User: My target is aldehyde dehydrogenase (NAD(+)): MLVLRFKTFQQSYLELGGNNALVINEDANLKMALDAALFGCIGTTGQRCTTTRRIIVHERLYDTFVQELCGKYKQVLSRIGHQLEANTLVGPVHAQQNIEGFKNTIAEAVKLGGKIAFGGKVISREGFFVEPTIITDLAHDAAVVHRETLAPIVYVLKTKSVEEAIQWNNEVEQGLSSAIFTENMSQAFKWIGAQGSDCGIVNINTTTNGAEIGGSIWW

The starting design is an 88-residue minibinder: ETYADRFLDNLQREFQSLDNEENRLRILAMQLVKPKEGKINYYRVMYKVLITNKKTGEKIIIIQEVIFSEDEKGEAEILFDKKEIIPQ

Computed backbone of the complex, before any changes:
Amino acid sequence: MLVLRFKTFQQSYLELGGNNALVINEDANLKMALDAALFGCIGTTGQRCTTTRRIIVHERLYDTFVQELCGKYKQVLSRIGHQLEANTLVGPVHAQQNIEGFKNTIAEAVKLGGKIAFGGKVISREGFFVEPTIITDLAHDAAVVHRETLAPIVYVLKTKSVEEAIQWNNEVEQGLSSAIFTENMSQAFKWIGAQGSDCGIVNINTTTNGAEIGGSIWW
Amino acid sequence: ETYADRFLDNLQREFQSLDNEENRLRILAMQLVKPKEGKINYYRVMYKVLITNKKTGEKIIIIQEVIFSEDEKGEAEILFDKKEIIPQ
Repeated sequence: MLVLRFKTFQQSYLELGGNNALVINEDANLKMALDAALFGCIGTTGQRCTTTRRIIVHERLYDTFVQELCGKYKQVLSRIGHQLEANTLVGPVHAQQNIEGFKNTIAEAVKLGGKIAFGGKVISREGFFVEPTIITDLAHDAAVVHRETLAPIVYVLKTKSVEEAIQWNNEVEQGLSSAIFTENMSQAFKWIGAQGSDCGIVNINTTTNGAEIGGSIWW
Repeated sequence: ETYADRFLDNLQREFQSLDNEENRLRILAMQLVKPKEGKINYYRVMYKVLITNKKTGEKIIIIQEVIFSEDEKGEAEILFDKKEIIPQ
């Protein structure tokens, strides 16, 4: 069982990578956006090629979004465990290398002025367990924000406009997946169109890792 | 102008109500997939329409999911089209 899951995970990891962004526009359905962000950030313990790595939130929603996302992360803490246990939502990271990457990324983020809004600790138990982690107060172009770490670490960024969010979405070299949450049709069409996201997978009102869950007709 | 552009334009125009009906269109989800190799793009569009008959007040919800491909010349193929009618 673990060997089969390890090989499947290893194959996905070697083939693809992405510094995927989720944009929360000022008119987003906040409840849906929070649920999508939670799943996108911690699904498979943050180890998917389509895992959400950056959340770009419009300034009008920023404080509320961060507060409520932290609340959802708090509810997940009791659901961290081995994947065969009935109560588990979040399993271990793949290997010791992921633990080291987690610690190094958090140390670098704090050194650059980042704030640990939630988590940040290796969990003291048998196996490779870390807290799902939310980091705020970094510049959109900080080196650590542009680096993919295969662990449940997400950066939450504050933006002034959809145009700025598009620019930030497009500034990373490895943009495999992207998403926007908006109830504005004009902004949705902008996002999916030629002036929008440059990613290979472009989502509206669904999370960055939706394409991996589709049926065989998507890939 | 591609088929995708025309499809999206048509959806936006369907926000406008007909004289005898009040229509409310909401995009539930959209997805564009641009595979690394190949030149065919895939679109998935899910939307909801609430239709209210102005004379009787009857309401119907239609949920539709369309998946189509589009080649580099803008020619399209419908791969999936599912309509679900939900009475109120």

How does it sit?

Reply: The structures and binding outcomes here are all computed, with nothing measured. The binder's first strand pairs with a target strand, Met30 and Leu32 making backbone hydrogen bonds to target Ile204 and Val202. Its first helix lays Leu8 and Gln12 against target Phe189, and Phe15 against target Met185. Binder Arg26 forms a salt bridge with target Glu183.

User: What happens to the binder with glutamate in place of Gln12?

Reply: The glutamine rests on target Phe189. With this mutation the modelled interaction gets stronger, and the variant becomes the current lead. Glutamate touches the same ring, so the contacts don't explain the gain.

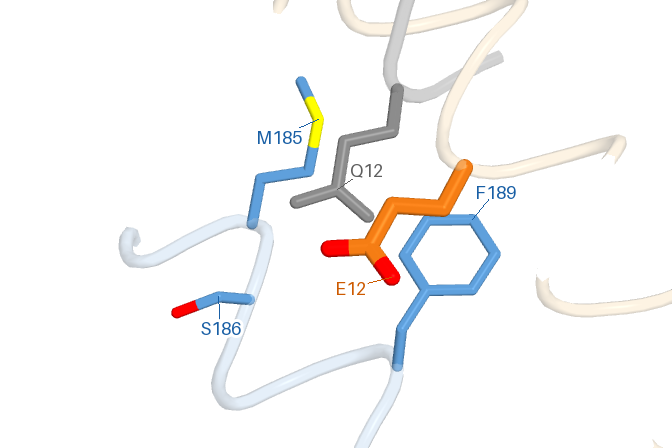
Glutamate (orange) in place of Gln12 (gray), with target Met185, Ser186 and Phe189 (blue) and the old binder laid onto the new pose. Dashes in these pictures mark polar contacts in a single prediction; some don't hold up in repeat predictions, and the text doesn't count them.

User: And alanine in place of Leu11?

Reply: In the current lead, this helix leucine also lies against target Phe189. The alanine variant is a poorer predicted binder, so leucine stays. A methyl group hardly reaches the ring and probably leaves it less covered.

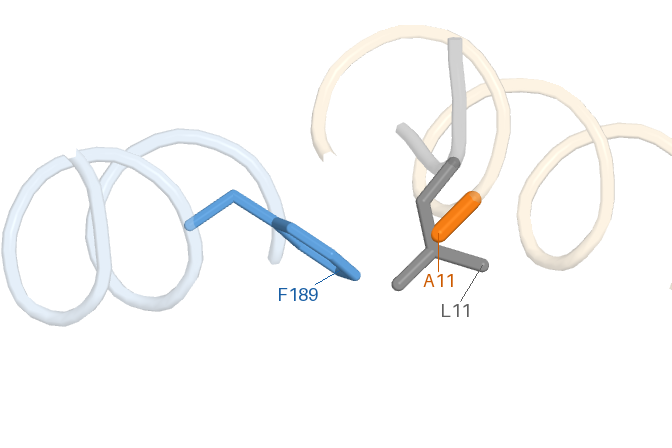
Alanine in place of Leu11, beside target Phe189.

User: What about lysine in place of Glu84?

Reply: Glu84, on the binder's fourth strand, has no lasting target contact. Predicted binding is about the same, and the mutation is not kept. Lysine finds no partner either, which may be why reversing the charge matters little.

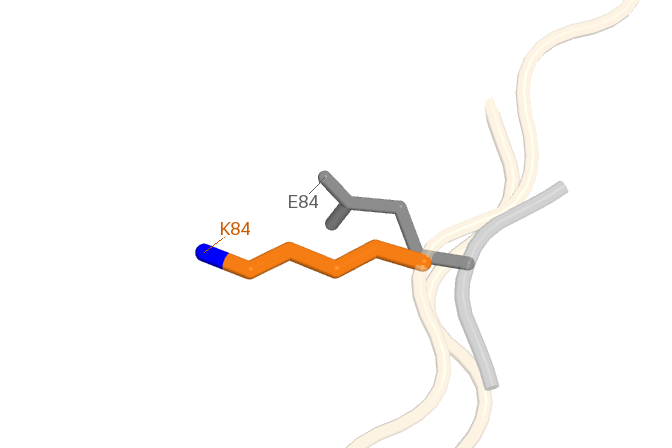
Lysine in place of Glu84, with no target residue near enough to draw.

User: What does lysine in place of Arg26 do?

Reply: This first-strand arginine pairs with target Glu183. Expected affinity holds steady, and arginine stays. Lysine preserves the salt bridge, suggesting that either positive group serves, although binder Ile27 loses its backbone hydrogen bond to target Asn205.

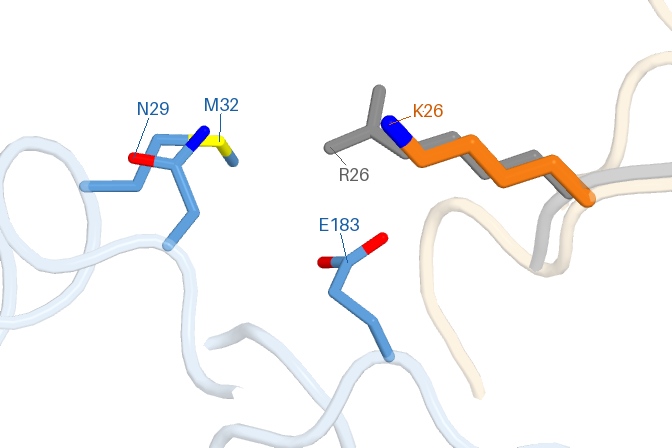
Lysine in place of Arg26, with target Asn29, Met32 and Glu183.

User: Suppose the step is alanine in place of Asp5?

Reply: Asp5, in the binder's first helix, only grazes target Ala194. The modelled interaction is essentially unchanged, and the current lead stands. Alanine makes no steady contact, so the aspartate was probably contributing little.

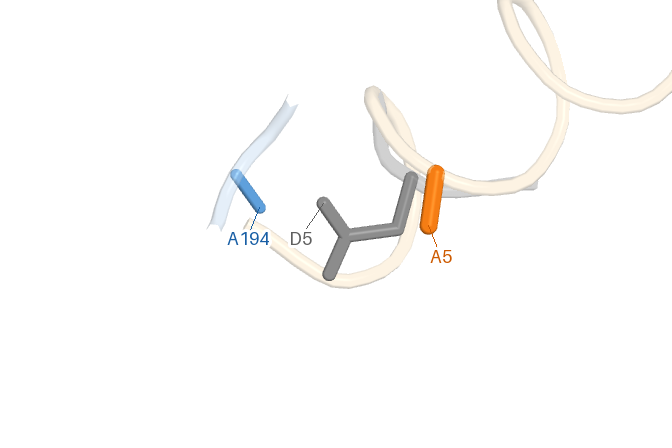
Alanine in place of Asp5, near target Ala194.

User: How about tyrosine in place of Glu12?

Reply: The glutamate leans on target Phe189. Tyrosine gives a comparable predicted binder and is not adopted. It spreads across target Met185, Ser186 and Phe189, while binder Arg44 and Ile67 reach target Trp218. Broader contact need not improve a prediction.

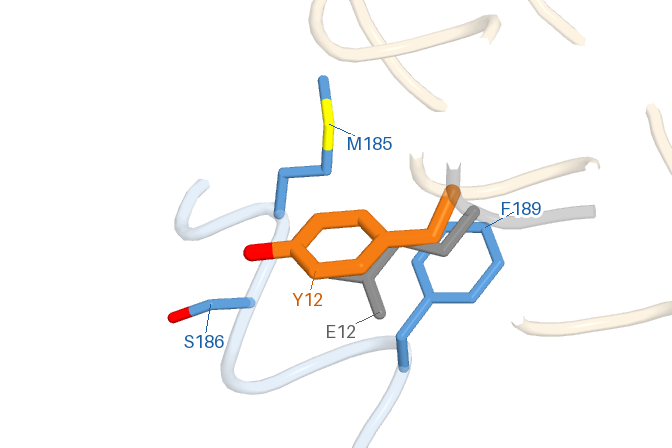
Tyrosine in place of Glu12, with target Met185, Ser186 and Phe189.

User: And aspartate in place of Glu12?

Reply: This shortens the side chain lying on target Phe189 while keeping its charge. It is predicted to diminish binding, so glutamate remains. Aspartate still meets the ring, but binder Leu11 and Phe15 lose it, and binder Leu8 leaves target Ile192. The shorter residue, also less suited to helices, may unsettle this hydrophobic face.

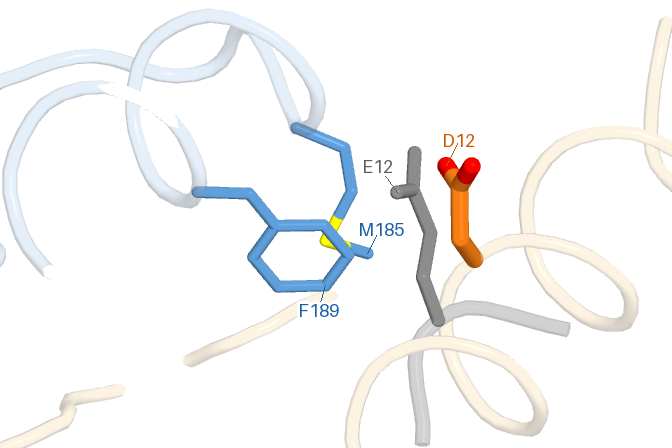
Aspartate in place of Glu12, with target Met185 and Phe189 and the old binder overlaid on the new pose.

User: What comes of isoleucine in place of Met30?

Reply: From the paired strand, methionine touches target Phe189, Ile192 and Ile204. Predicted stability of the complex stays level, and methionine is retained. Isoleucine gives up Phe189 but keeps the other contacts and the backbone bond to Ile204, which apparently suffices.

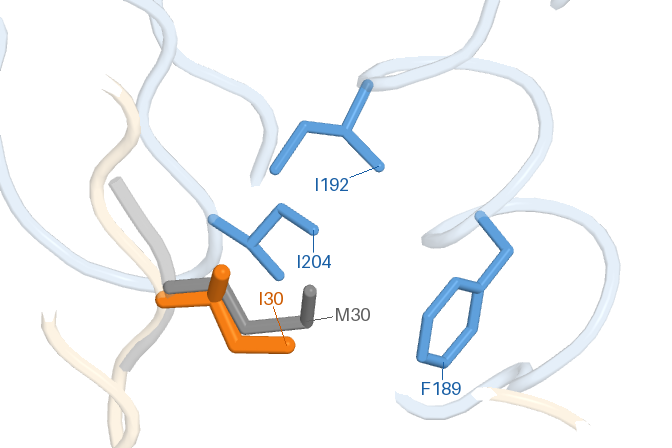
Isoleucine in place of Met30, among target Phe189, Ile192 and Ile204.

User: What about leucine in place of Ile27?

Reply: This first-strand isoleucine contacts target Phe189, and its backbone bonds to target Asn205. The mutation is predicted to destabilize the complex and is dropped. Leucine loses both interactions, merely brushing target Ala188, Ile204 and Asn205. Branching next to the backbone, which generally suits strands, may help isoleucine fit here.

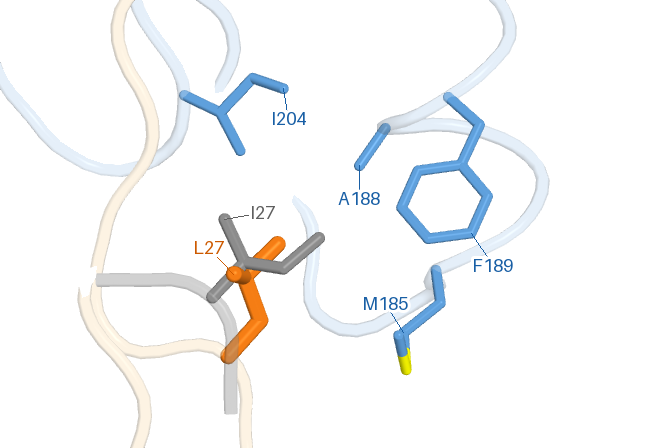
Leucine in place of Ile27, with target Met185, Ala188, Phe189 and Ile204.

User: How does tryptophan in place of Ile67 fare?

Reply: Ile67, on the binder's third strand, sits against target Val3 and Phe6. Expected affinity is much the same, so isoleucine stays. Tryptophan meets the same partners, suggesting room for bulk. Elsewhere, binder Met46 gains contact with target Trp219, while binder Leu32 loses its packing against target Val202.

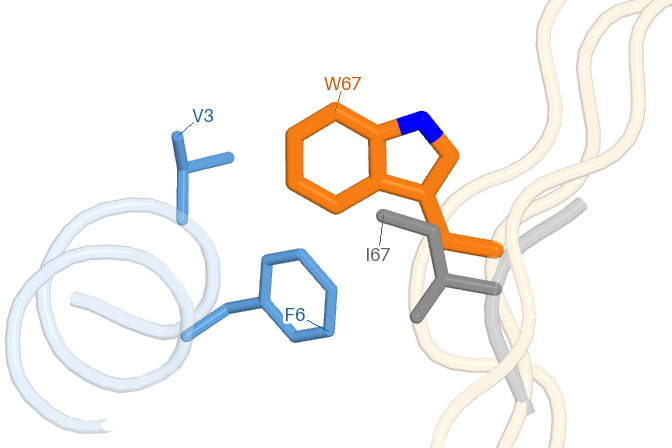
Tryptophan in place of Ile67, beside target Val3 and Phe6.

User: And histidine in place of Ile67?

Reply: This step replaces the same contact with target Val3 and Phe6. It leaves predicted binding about where it was and is not carried forward. Histidine only skims target Trp218 and Trp219, while binder Glu65 gains a hydrogen bond to the latter. Either the original packing is dispensable or the new contacts may compensate.

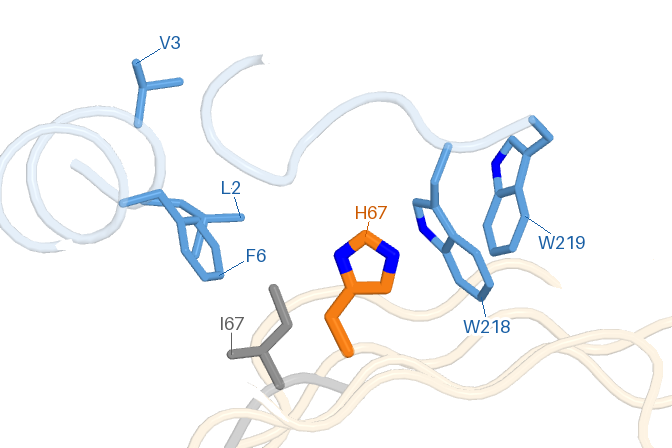
Histidine in place of Ile67, with target Leu2, Val3, Phe6, Trp218 and Trp219.

User: What follows from tryptophan in place of Phe15?

Reply: This helix phenylalanine covers target Met185 and Phe189. The modelled interaction is about as strong as before, and phenylalanine is kept. Tryptophan adds target Ser186, but the pose shifts, with binder Met30 leaving target Phe189 and binder Lys34 losing its bond to target Cys199. Gains and losses plausibly cancel.

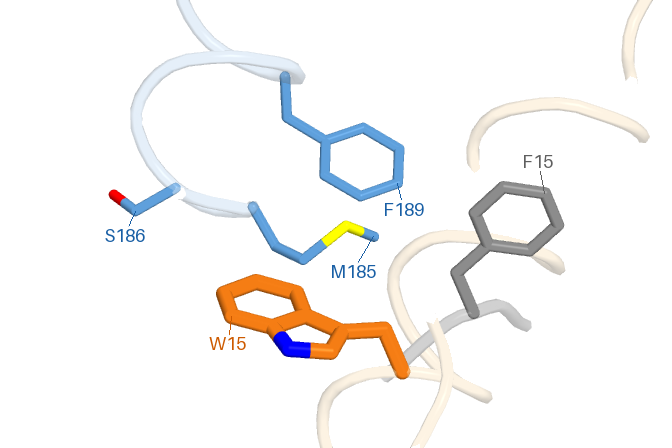
Tryptophan in place of Phe15, with target Met185, Ser186 and Phe189 and the old binder overlaid on the new pose.

User: What about methionine in place of Asp5?

Reply: The aspartate has just its glancing contact with target Ala194. This mutation is expected to reduce affinity and is set aside. Methionine reaches target Phe189 in a shifted pose, where binder Leu11 and Glu12 lose that ring and binder Leu8 loses target Ile192. The new contact seems to come at the expense of the helix's existing fit.

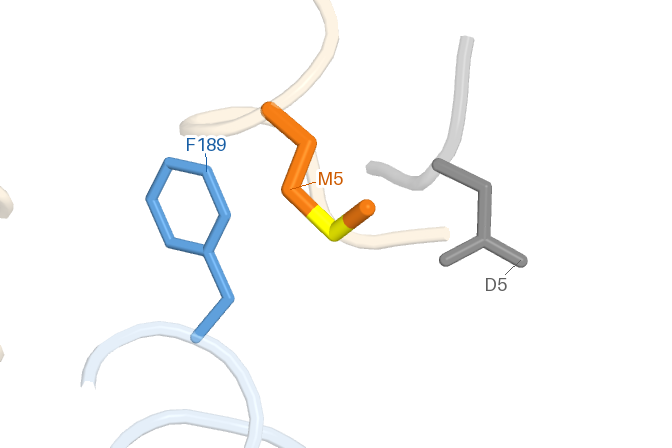
Methionine in place of Asp5, with target Phe189 and the old binder overlaid on the new pose.

User: And arginine in place of Glu12?

Reply: This reverses the charge of the residue resting on target Phe189. The modelled interaction gets weaker, so glutamate stays. Arginine still touches the ring, but binder Phe15 no longer does, and binder Ile27 loses its bond to target Asn205. As with aspartate, the cost may lie in disturbed neighbors.

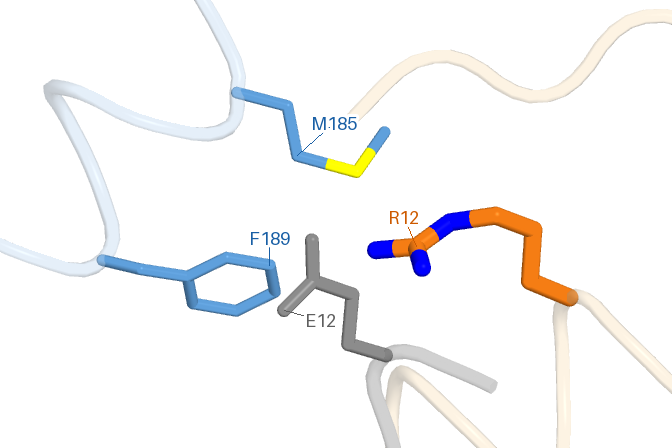
Arginine in place of Glu12, with target Met185 and Phe189 and the old binder overlaid on the new pose.

User: How about leucine in place of Glu12?

Reply: Here the acidic side chain on target Phe189 becomes hydrophobic. Predicted affinity is similar, and the current lead holds. Leucine contacts target Met185, Ser186 and Phe189, while binder Phe15 loses target Met185. Together with tyrosine, this suggests that negative charge is not required here.

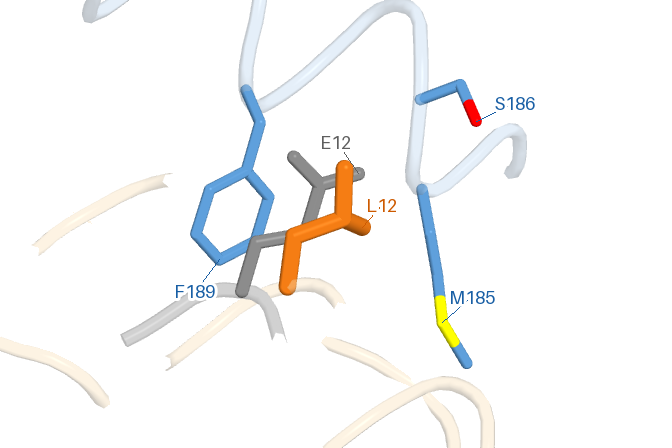
Leucine in place of Glu12, with target Met185, Ser186 and Phe189.

User: What does lysine in place of Ile63 do?

Reply: Ile63, on the binder's third strand, has no consistent target contact. The mutation is predicted to boost binding greatly, and this variant becomes the current lead. Lysine lies against target Trp219, perhaps because its long chain and positive tip suit an aromatic face. Binder Pro35 gains a backbone hydrogen bond to target Tyr13. Binder Gln31 and Lys34 also pick up target Ile201 and Ser197, but those contacts appear in neutral and unfavorable steps too, so they are unlikely to explain the gain.

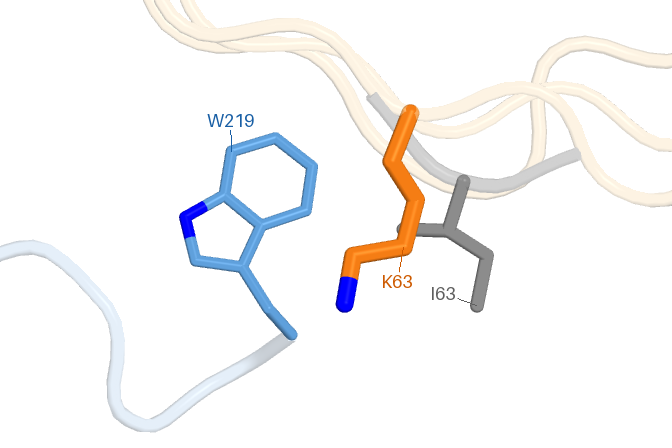
Lysine in place of Ile63, with target Trp219 and the old binder overlaid on the new pose.

User: Which design comes out best overall?

Reply: The one with glutamate in place of Gln12 and lysine in place of Ile63. It is a far better predicted binder than the start, with a confidently modelled interface.

Its sequence is: ETYADRFLDNLEREFQSLDNEENRLRILAMQLVKPKEGKINYYRVMYKVLITNKKTGEKIIIKQEVIFSEDEKGEAEILFDKKEIIPQ

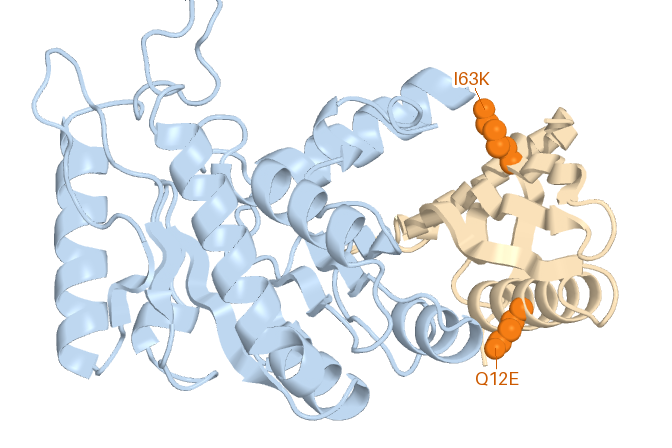
The final complex, with the target pale blue, the binder pale orange, and binder Glu12 and Lys63 as orange spheres.

User: So what does this target want from a binder?

Reply: The predictions favor a strand paired with target Gly200, Val202 and Ile204 through the backbones of binder Lys34, Leu32 and Met30. Beside it, they favor hydrophobic cover for target Met185, Phe189 and Ile192, supplied by binder Leu8, Leu11, Phe15, Met30 and Leu32. Binder position 15 tolerates tryptophan and 30 tolerates isoleucine, while 27 prefers isoleucine to leucine. Position 12 accepts glutamate, tyrosine or leucine, and 26 takes arginine or lysine opposite target Glu183.

They also favor lysine at binder position 63, joining binder Met46 and Lys48 around target Trp219, while the binder loop from Lys34 to Lys36 bonds through its backbone to target Tyr13. Binder position 67 is permissive. The changes to avoid cluster around target Phe189: alanine at binder position 11, aspartate or arginine at 12, leucine at 27 and methionine at 5. Each costs existing contacts with that ring and is predicted to weaken binding.